# A minibinder against a putative response regulator from Methanocella

Target, a putative response regulator from Methanocella: MARTSRKLILITDDEPDVADVIAEKLESIGYRTLKAHSGAECIEMARKSHPDLLFLDIRMEPMNGWEVADAMKNDGNLRDIPVIMVTGVELTLRDIMDRAHLIENYIMKSDASLDKLREAVEDVLTAKTDVERIMGMAGKSGVQKEMLTELKDRYLRKFTQYRSLKKKYSLYSQMYGENGGEQSTAMLSSLKKGLEQQAEDLSHIEKMLMATQPVKRAKRPKKKI

Starting binder: DLDEELQKLKRKLRKAVKEAKAGDSESVEEIARILQEIPKLLEKYGYSPEQVAQVIFNIMTFI

The predicted pose of the binder on its target:
């Protein structure tokens, strides 16, 4: 009963002082926290508490944060838990190309201000709420639960990333509009095309979600950029 | 090496984005310049246009 009104965030970092600082910041803005100090402990605690969100450090041993994220996405009971990496190192090219699909967001520890953490958490949890509403509108066939879980996970990640890029597009569009040149205009056009592609991808996933329901088609949410 | 060169560009990009959010209009030009350099770097190392686009998208998503 005591936990029903507040979201629970599991923080995993093998440096307890770092986990403590992050937890204090998140608790100051109304979240409950749990702390794990290894990948194995993280997975065990996630199974027991099923947190709403996981903050995960990359550099841990013997199981690093990417291996934890991969293990969670391969576990049907844990794959619906969104992951934000909070780490002291920049993502490598391999991370960007091969592993970005495992996470909803990424924060450098040097950038982990209260405002940055609040924004990242709110973006992901708002997206999760919207995805849950879409799933309710699509109905519940129950026959393909694993497929629905995979589609829900893909939609959540795409939607979160779409919102992040849209915010940046709006910022850059406002700033370039004041100083616009040919190169800035081309960059903005390219970003806008990327946003349009993401919106089409989201719509495609929505159609797949509706196709898995044997009852009358529910009214779809309007697609707005 | 490629990872080192990319990391330098990403650090410059992150700094320029931070300064642009703080209202520094010159940082907008730096952002555009860096976003033109990253594709050139990746192409120099043989990455396809599709791979380049994916890397740029993910960088912009997470910055």
């Amino acid at each position: 009963m005591a936990r029903t009104s507040r979201k629970l965030i599991l923080i995993t970092d093998d440096e307890p002082d770092v986990a403590d600082v992050i937890a204090e910041k998140l608790e100051s803005i109304g979240y409950r926290t749990l702390k794990a100090h290894s990948g194995a402990e993280c997975i065990e605690m996630a199974r027991k508490s099923h947190p709403d969100l996981l903050f995960l450090d990359i550099r841990m041993e013997p199981m690093n944060g990417w291996e934890v994220a991969d293990a969670m996405k391969n576990d049907g009971n844990l794959r619906d838990i969104p992951v934000i990496m909070v780490t002291g190192v920049e993502l490598t090219l391999r991370d960007i190309m091969d592993r970005a699909h495992l996470i909803e967001n990424y924060i450098m520890k040097s950038d982990a201000s209260l405002d940055k953490l609040r924004e990242a958490v709110e973006d992901v949890l708002t997206a999760k709420t919207d995805v849950e509403r879409i799933m309710g509108m699509a109905g519940k066939s129950g026959v393909q639960k694993e497929m629905l879980t995979e589609l829900k996970d893909r939609y959540l990640r795409k939607f979160t990333q779409y919102r992040s890029l849209k915010k940046k597009y709006s910022l850059y569009s406002q700033m370039y509009g004041e100083n616009g040149g040919e190169q800035s205009t081309a960059m903005l056009s390219s970003l806008k095309k990327g946003l349009e592609q993401q919106a089409e991808d989201l719509s495609h996933i929505e159609k797949m979600l509706m196709a898995t329901q044997p009852v009358k088609r529910a009214k779809r949410p309007k697609k707005k950029i | 090496d490629l990872d080192e060169e990319l990391q330098k560009l990403k650090r410059k990009l992150r700094k320029a984005v931070k300064e642009a959010k703080a209202g520094d209009s010159e940082s907008v030009e730096e952002i555009a310049r860096i976003l033109q350099e990253i594709p050139k770097l990746l192409e120099k190392y043989g990455y396809s246009p599709e791979q380049v686009a994916q890397v740029i998208f993910n960088i912009m998503t997470f910055i």

Every structure and binding effect here was computed rather than measured.

## Helix 1 and its neighbors

The first variant combined K21E, T61S and I63V, and was predicted to boost binding. The binder's Lys21, in helix 1, had faced a like charge in target Lys116, and glutamate turned that repulsion into a salt bridge. Near the binder's C-terminus, Ser61 kept threonine's contacts with target Gln161 and Ser164 but not Lys168, while Val63 only grazed the target. The charge reversal was a plausible cause, though never isolated. All three mutations were carried forward, making this the incumbent.

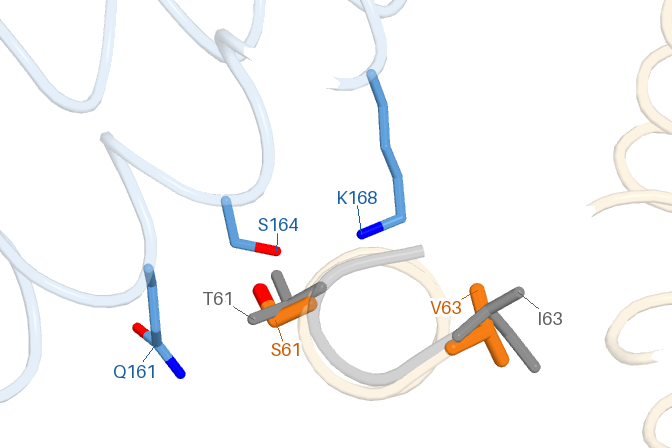
T61S and I63V near target Gln161, Ser164 and Lys168, with old side chains gray, new ones orange and target residues blue. The close-ups each come from a single predicted structure, whose polar contacts are dashed; the text goes by what most predictions agree on, which may be fewer bonds.

With Q7N, R14K and I31S, the modelled interface deteriorated. Asn7 reached target Glu90 but lost glutamine's hydrogen bond to the Leu91 backbone. Lys14 kept a salt bridge to target Asp111 but gave up arginine's contacts with Glu90 and Met108. In helix 2, the small, polar Ser31 no longer packed against target Tyr172. Any of these losses could have mattered, and the incumbent stayed.

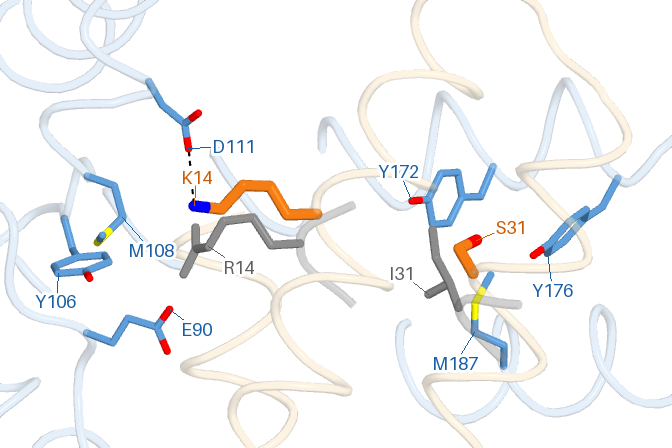
R14K and I31S, with target residues including Glu90, Met108, Asp111 and Tyr172.

## The hydrophobic patch around target Leu93 and Ile96

L42P was predicted to diminish binding sharply. The binder's Leu42 had rested against target Leu93, and the variant yielded no reliable pose. Proline lacks the amide hydrogen that a helix needs, so it probably distorted helix 2 as well as removing a hydrophobic contact.

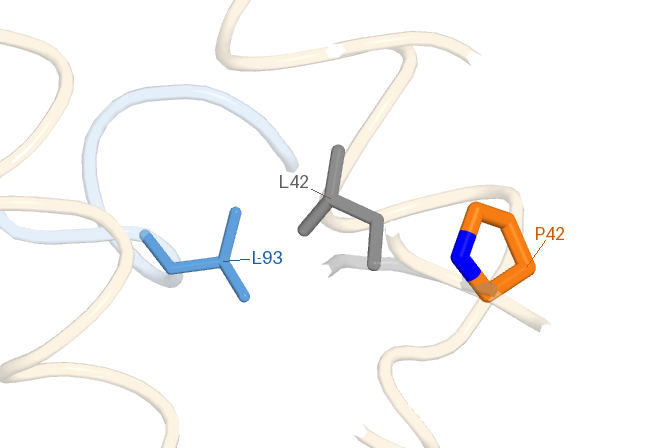
L42P beside target Leu93, overlaid on the incumbent's pose.

For Q54F, in helix 3, the predicted effect was positive. Glutamine had hardly reached target Ile96 and Met97, whereas phenylalanine packed against both. Covering these nonpolar side chains apparently outweighed losses nearby, including a hydrogen bond from the binder's Asn58 to the target Ile96 backbone. This variant became the incumbent.

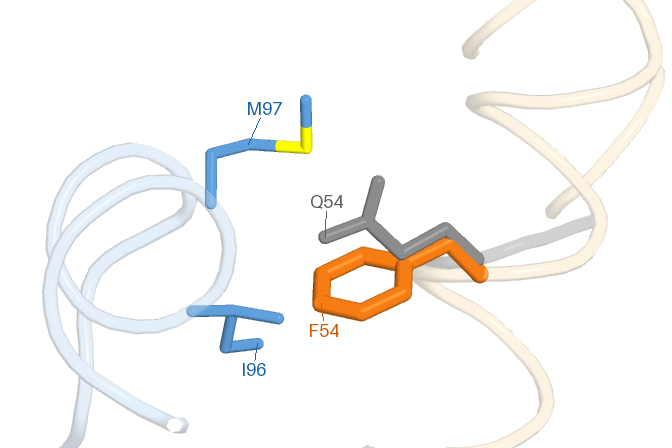
Q54F with target Ile96 and Met97.

One helical turn along came N58I, which was computed to be favorable. Asparagine had touched target Ile96 and hydrogen-bonded to Gln161. Isoleucine gave up that bond but packed on both Ile96 and Ala100, suggesting that this spot valued nonpolar surface more. The mutation was kept.

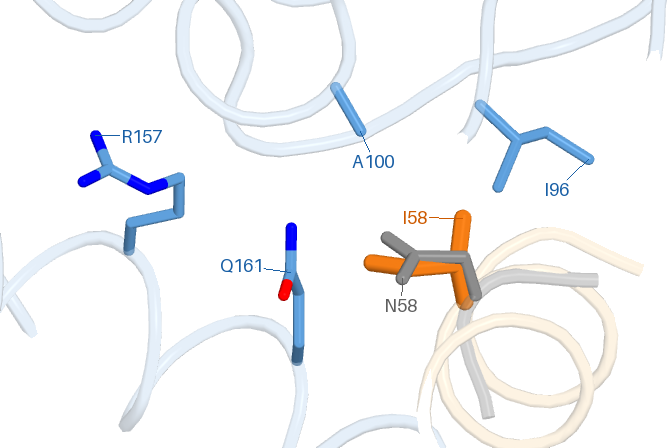
N58I among target Ile96, Ala100, Arg157 and Gln161.

## Helix 3 against target Gln161 and Leu165

M60Y and S61L together were predicted to be strongly deleterious. The binder's Met60 had packed on target Leu165 and Ser61 on Gln161, with backbone hydrogen bonds to Lys168 and Ser164, respectively. No convincing pose emerged. Bulkier side chains may have crowded this close approach, but neither mutation could be blamed individually.

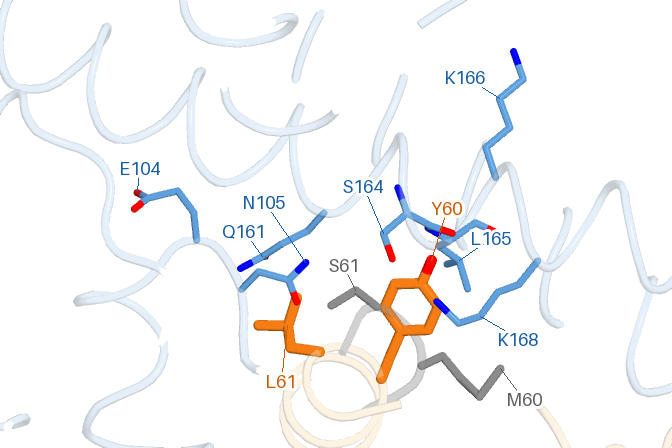
M60Y and S61L overlaid on the incumbent's pose, near target Gln161, Ser164, Leu165 and Lys168.

Next, F57Q was predicted to diminish binding greatly. The binder's aromatic ring had lain against target Gln161, Leu165 and Gln198, and with glutamine the complex had no dependable pose. Reduced nonpolar packing may have made the arrangement less secure. The incumbent stood.

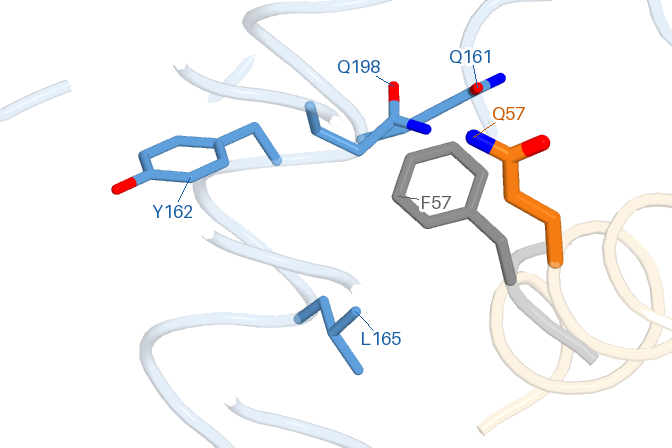
F57Q overlaid on the incumbent's pose, with target Gln161, Tyr162, Leu165 and Gln198.

## Contacts near target Leu93, Met175 and Gln198

With L2I and D24N, the modelled interface improved. Ile2 packed on target Leu93 just as leucine had, and loop residue 24 still only brushed target Met175. The binder's Asp3 gained packing against target Thr92, but the contacts offered little other explanation. Both mutations joined the incumbent.

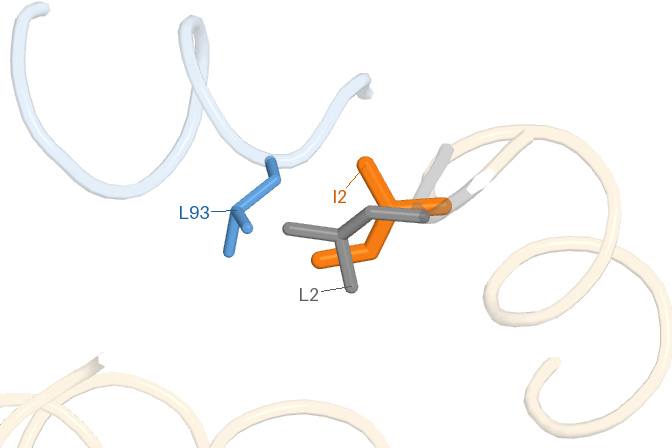
L2I next to target Leu93.

The trio S25P, R33K and V52I was predicted to be neutral. Pro25 loosened serine's contact with target Met175, Lys33 lost a faint touch on target Gln183, and position 52 had no consistent target contact either way. Proline may have been tolerated because the start of a helix, here helix 2, accommodates it well. None was kept.

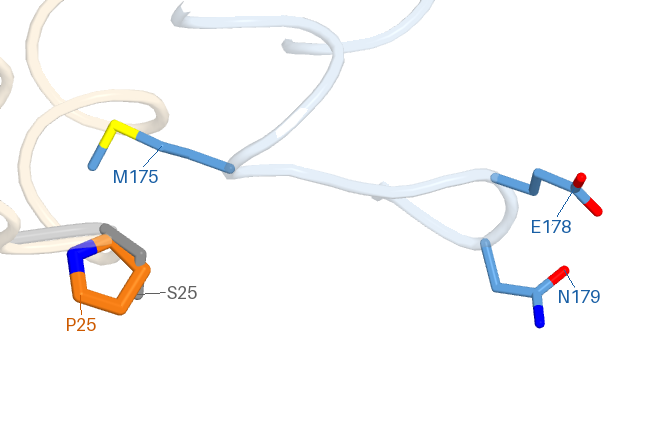
S25P near target Met175, Glu178 and Asn179.

F57Q was then tried on the updated incumbent, and the predicted effect was strongly negative. The phenylalanine had still been packing on target Gln161, Leu165 and Gln198, and its replacement again left no trustworthy pose.

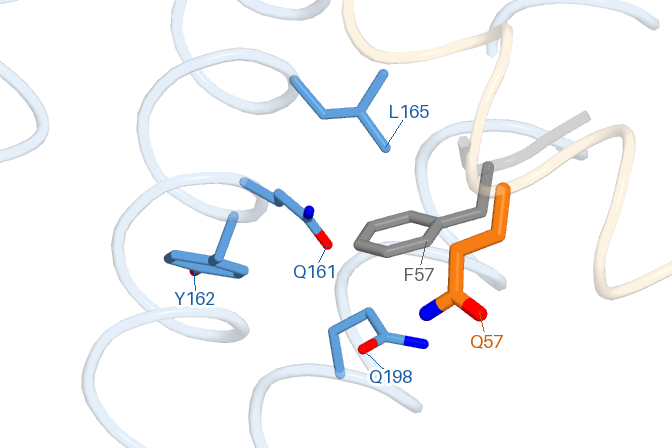
F57Q superimposed on the incumbent's pose, beside target Gln161, Tyr162, Leu165 and Gln198.

D3G was computed to be highly unfavorable. The binder's Asp3 had packed on target Thr92 and hydrogen-bonded to the Leu93 backbone, whereas glycine made no lasting contact. The salt bridges from binder Lys10 and Arg14 to target Glu90 also vanished, suggesting that Asp3 had helped hold helix 1 in place.

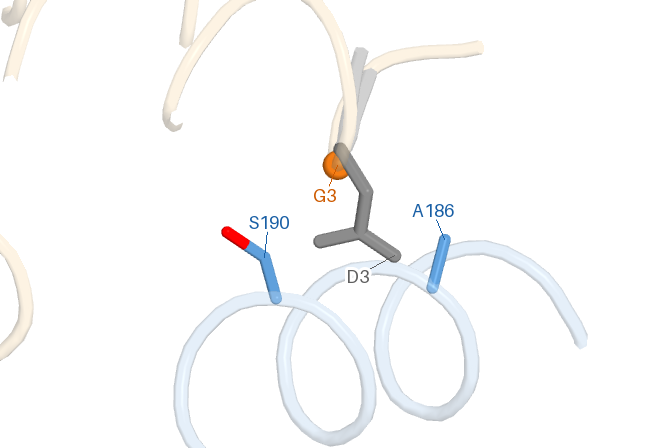
D3G with target Ala186 and Ser190, the old binder overlaid on the new pose.

## Helix 2 and the surrounding interface

With V17L, A32E and V63L, the modelled interface deteriorated badly. Leu17 gained packing on target Tyr172, but the binder's Val28 lost it. Ala32 had nestled against target Gln183 and Met187, while glutamate instead hydrogen-bonded to the backbone of Ala186 and Met187. Leu63 lost valine's backbone hydrogen bond to target Lys116 and its packing on Lys168. The larger side chains perhaps disturbed a snug fit, and all were discarded.

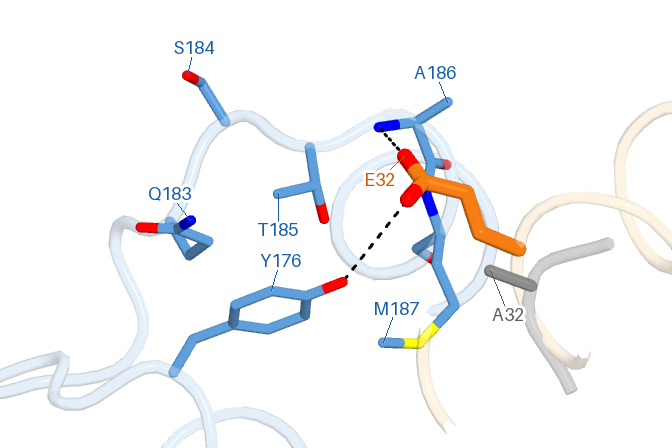
A32E near target Gln183, Ser184, Ala186 and Met187.

I2F, R14D and E29R were together predicted to be severely deleterious, and gave no credible pose. The binder's Ile2 had packed on target Leu93, Arg14 had paired with Glu90, and Glu29 had hydrogen-bonded to Ser184 and the Gly181 backbone. Aspartate would likely repel target Glu90, and arginine cannot accept hydrogen bonds as glutamate does, but the individual effects remained unresolved.

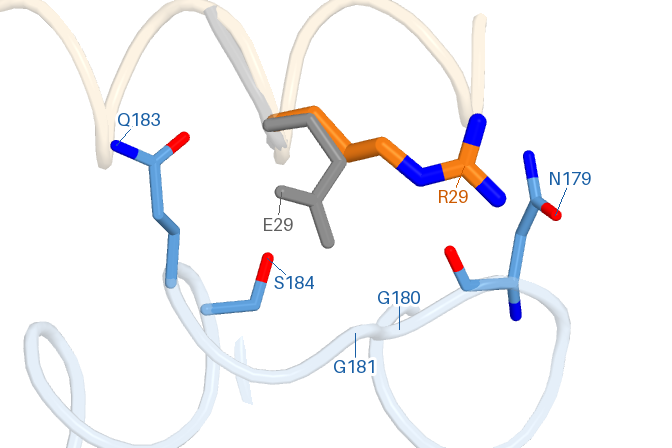
E29R overlaid on the incumbent's pose, near target Gly181, Gln183 and Ser184.

Pairing Q36E with F57Q was predicted to leave binding about unchanged. Glu36 preserved glutamine's hydrogen bond and packing with target Gln183. This time Gln57 had a modelled position, hydrogen-bonding to target Gln161 and touching Gln198, though not Leu165. So phenylalanine was not indispensable in every context. The contacts did not explain why this pair fared so differently from F57Q alone, and the incumbent remained.

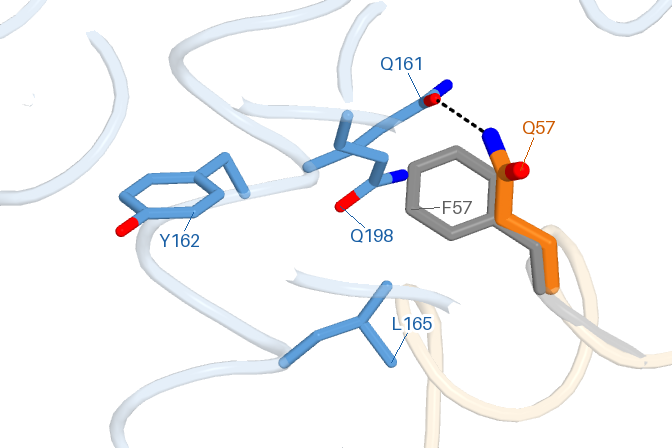
F57Q with target Gln161, Tyr162, Leu165 and Gln198.

For I34T, the predicted effect was negligible. Neither side chain at this helix 2 position made steady contact with the target, which probably explained the indifference, although binder Met60 lost its packing on target Leu165. Isoleucine was retained.

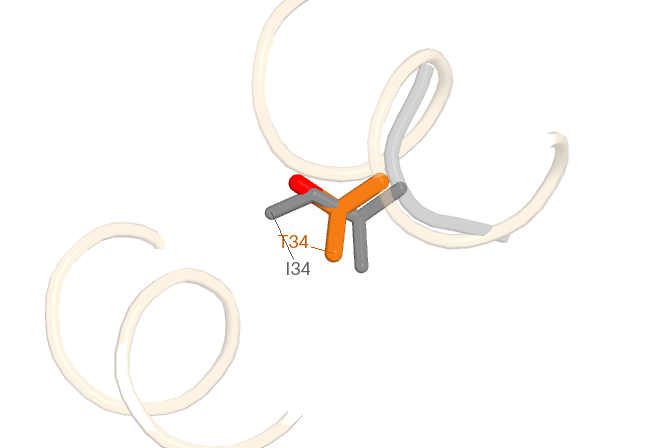
I34T, with no target residue close enough to be drawn.

Q36E on its own was computed to be neutral and was not adopted. Glutamate and glutamine are similar in shape and can both accept a hydrogen bond, and each made the same contacts with target Gln183.

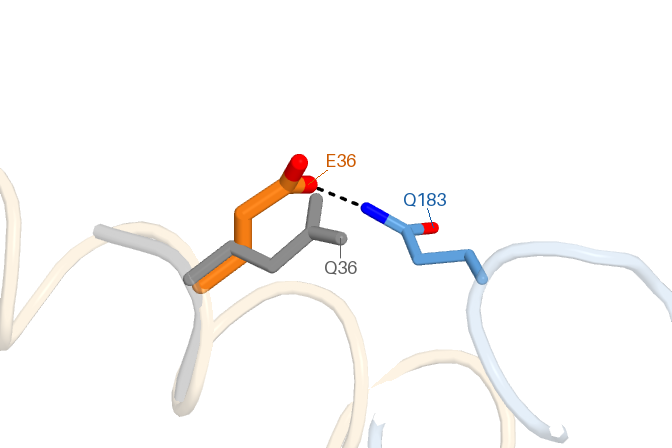
Q36E beside target Gln183.

With R33K alone, the modelled interface held steady. Both positively charged side chains merely skimmed target Gln183, so little seemed to be at stake. The incumbent was unchanged.

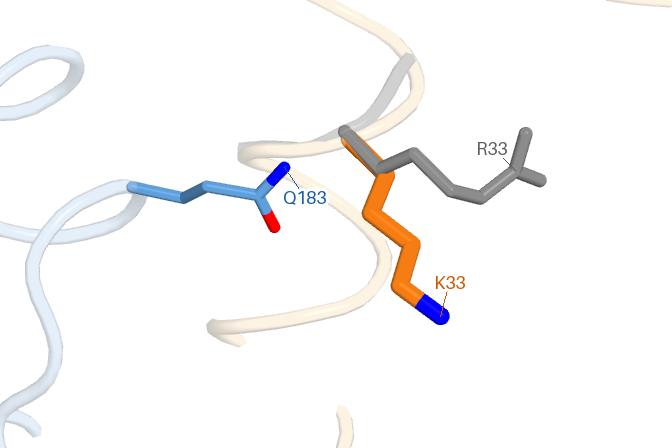
R33K beside target Gln183.

## What the target wants from a binder

The best design carried L2I, K21E, D24N, Q54F, N58I, T61S and I63V. It had a confidently modelled interface and was predicted to bind far better than the starting design.

Final binder: DIDEELQKLKRKLRKAVKEAEAGNSESVEEIARILQEIPKLLEKYGYSPEQVAFVIFIIMSFV

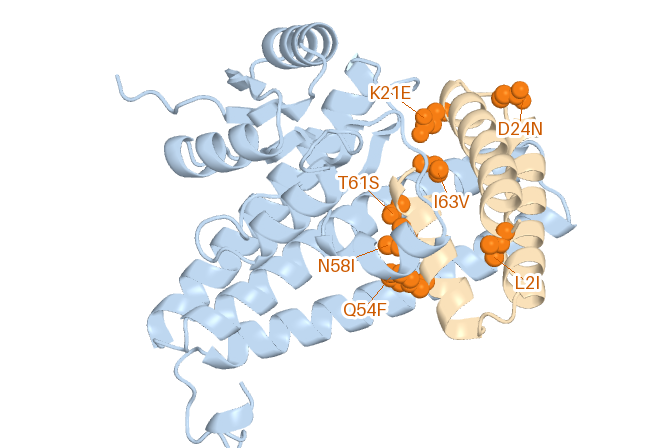
The whole final complex, with the target pale blue, the binder pale orange and the side chains that differ from the start as orange spheres.

The predictions favored, most clearly, nonpolar cover for target Ile96, Met97 and Ala100: phenylalanine at binder position 54 and isoleucine at 58 each helped alone. The binder's Ile2, Leu6, Leu42 and Val55 extended that cover to target Leu93, while Phe62 packed on Leu91, Ile103 and Tyr106. Phenylalanine was the safer choice at binder position 57, against target Leu165, although glutamine was tolerated in one combination.

Among polar contacts, the predictions favored keeping binder Asp3 by the target Leu93 backbone, and were consistent with positive charges at 10 and 14 facing target Glu90. Glu21 arrived in a favorable variant, but ended up near the like charge of target Glu119 without its earlier salt bridge, so its value was uncertain. In helix 2, Val28, Ile31, Ala32 and Leu35 covered target Tyr172, Met175 and Met187, Glu29 hydrogen-bonded to target Ser184, and positions 33, 34 and 36 tolerated the substitutions tried.

The predictions argued against proline at binder position 42 and glycine at 3. More tentatively, since these mutations came only in groups, they disfavored charge reversal at 14 or 29 and extra bulk at 32, 60, 61 or 63.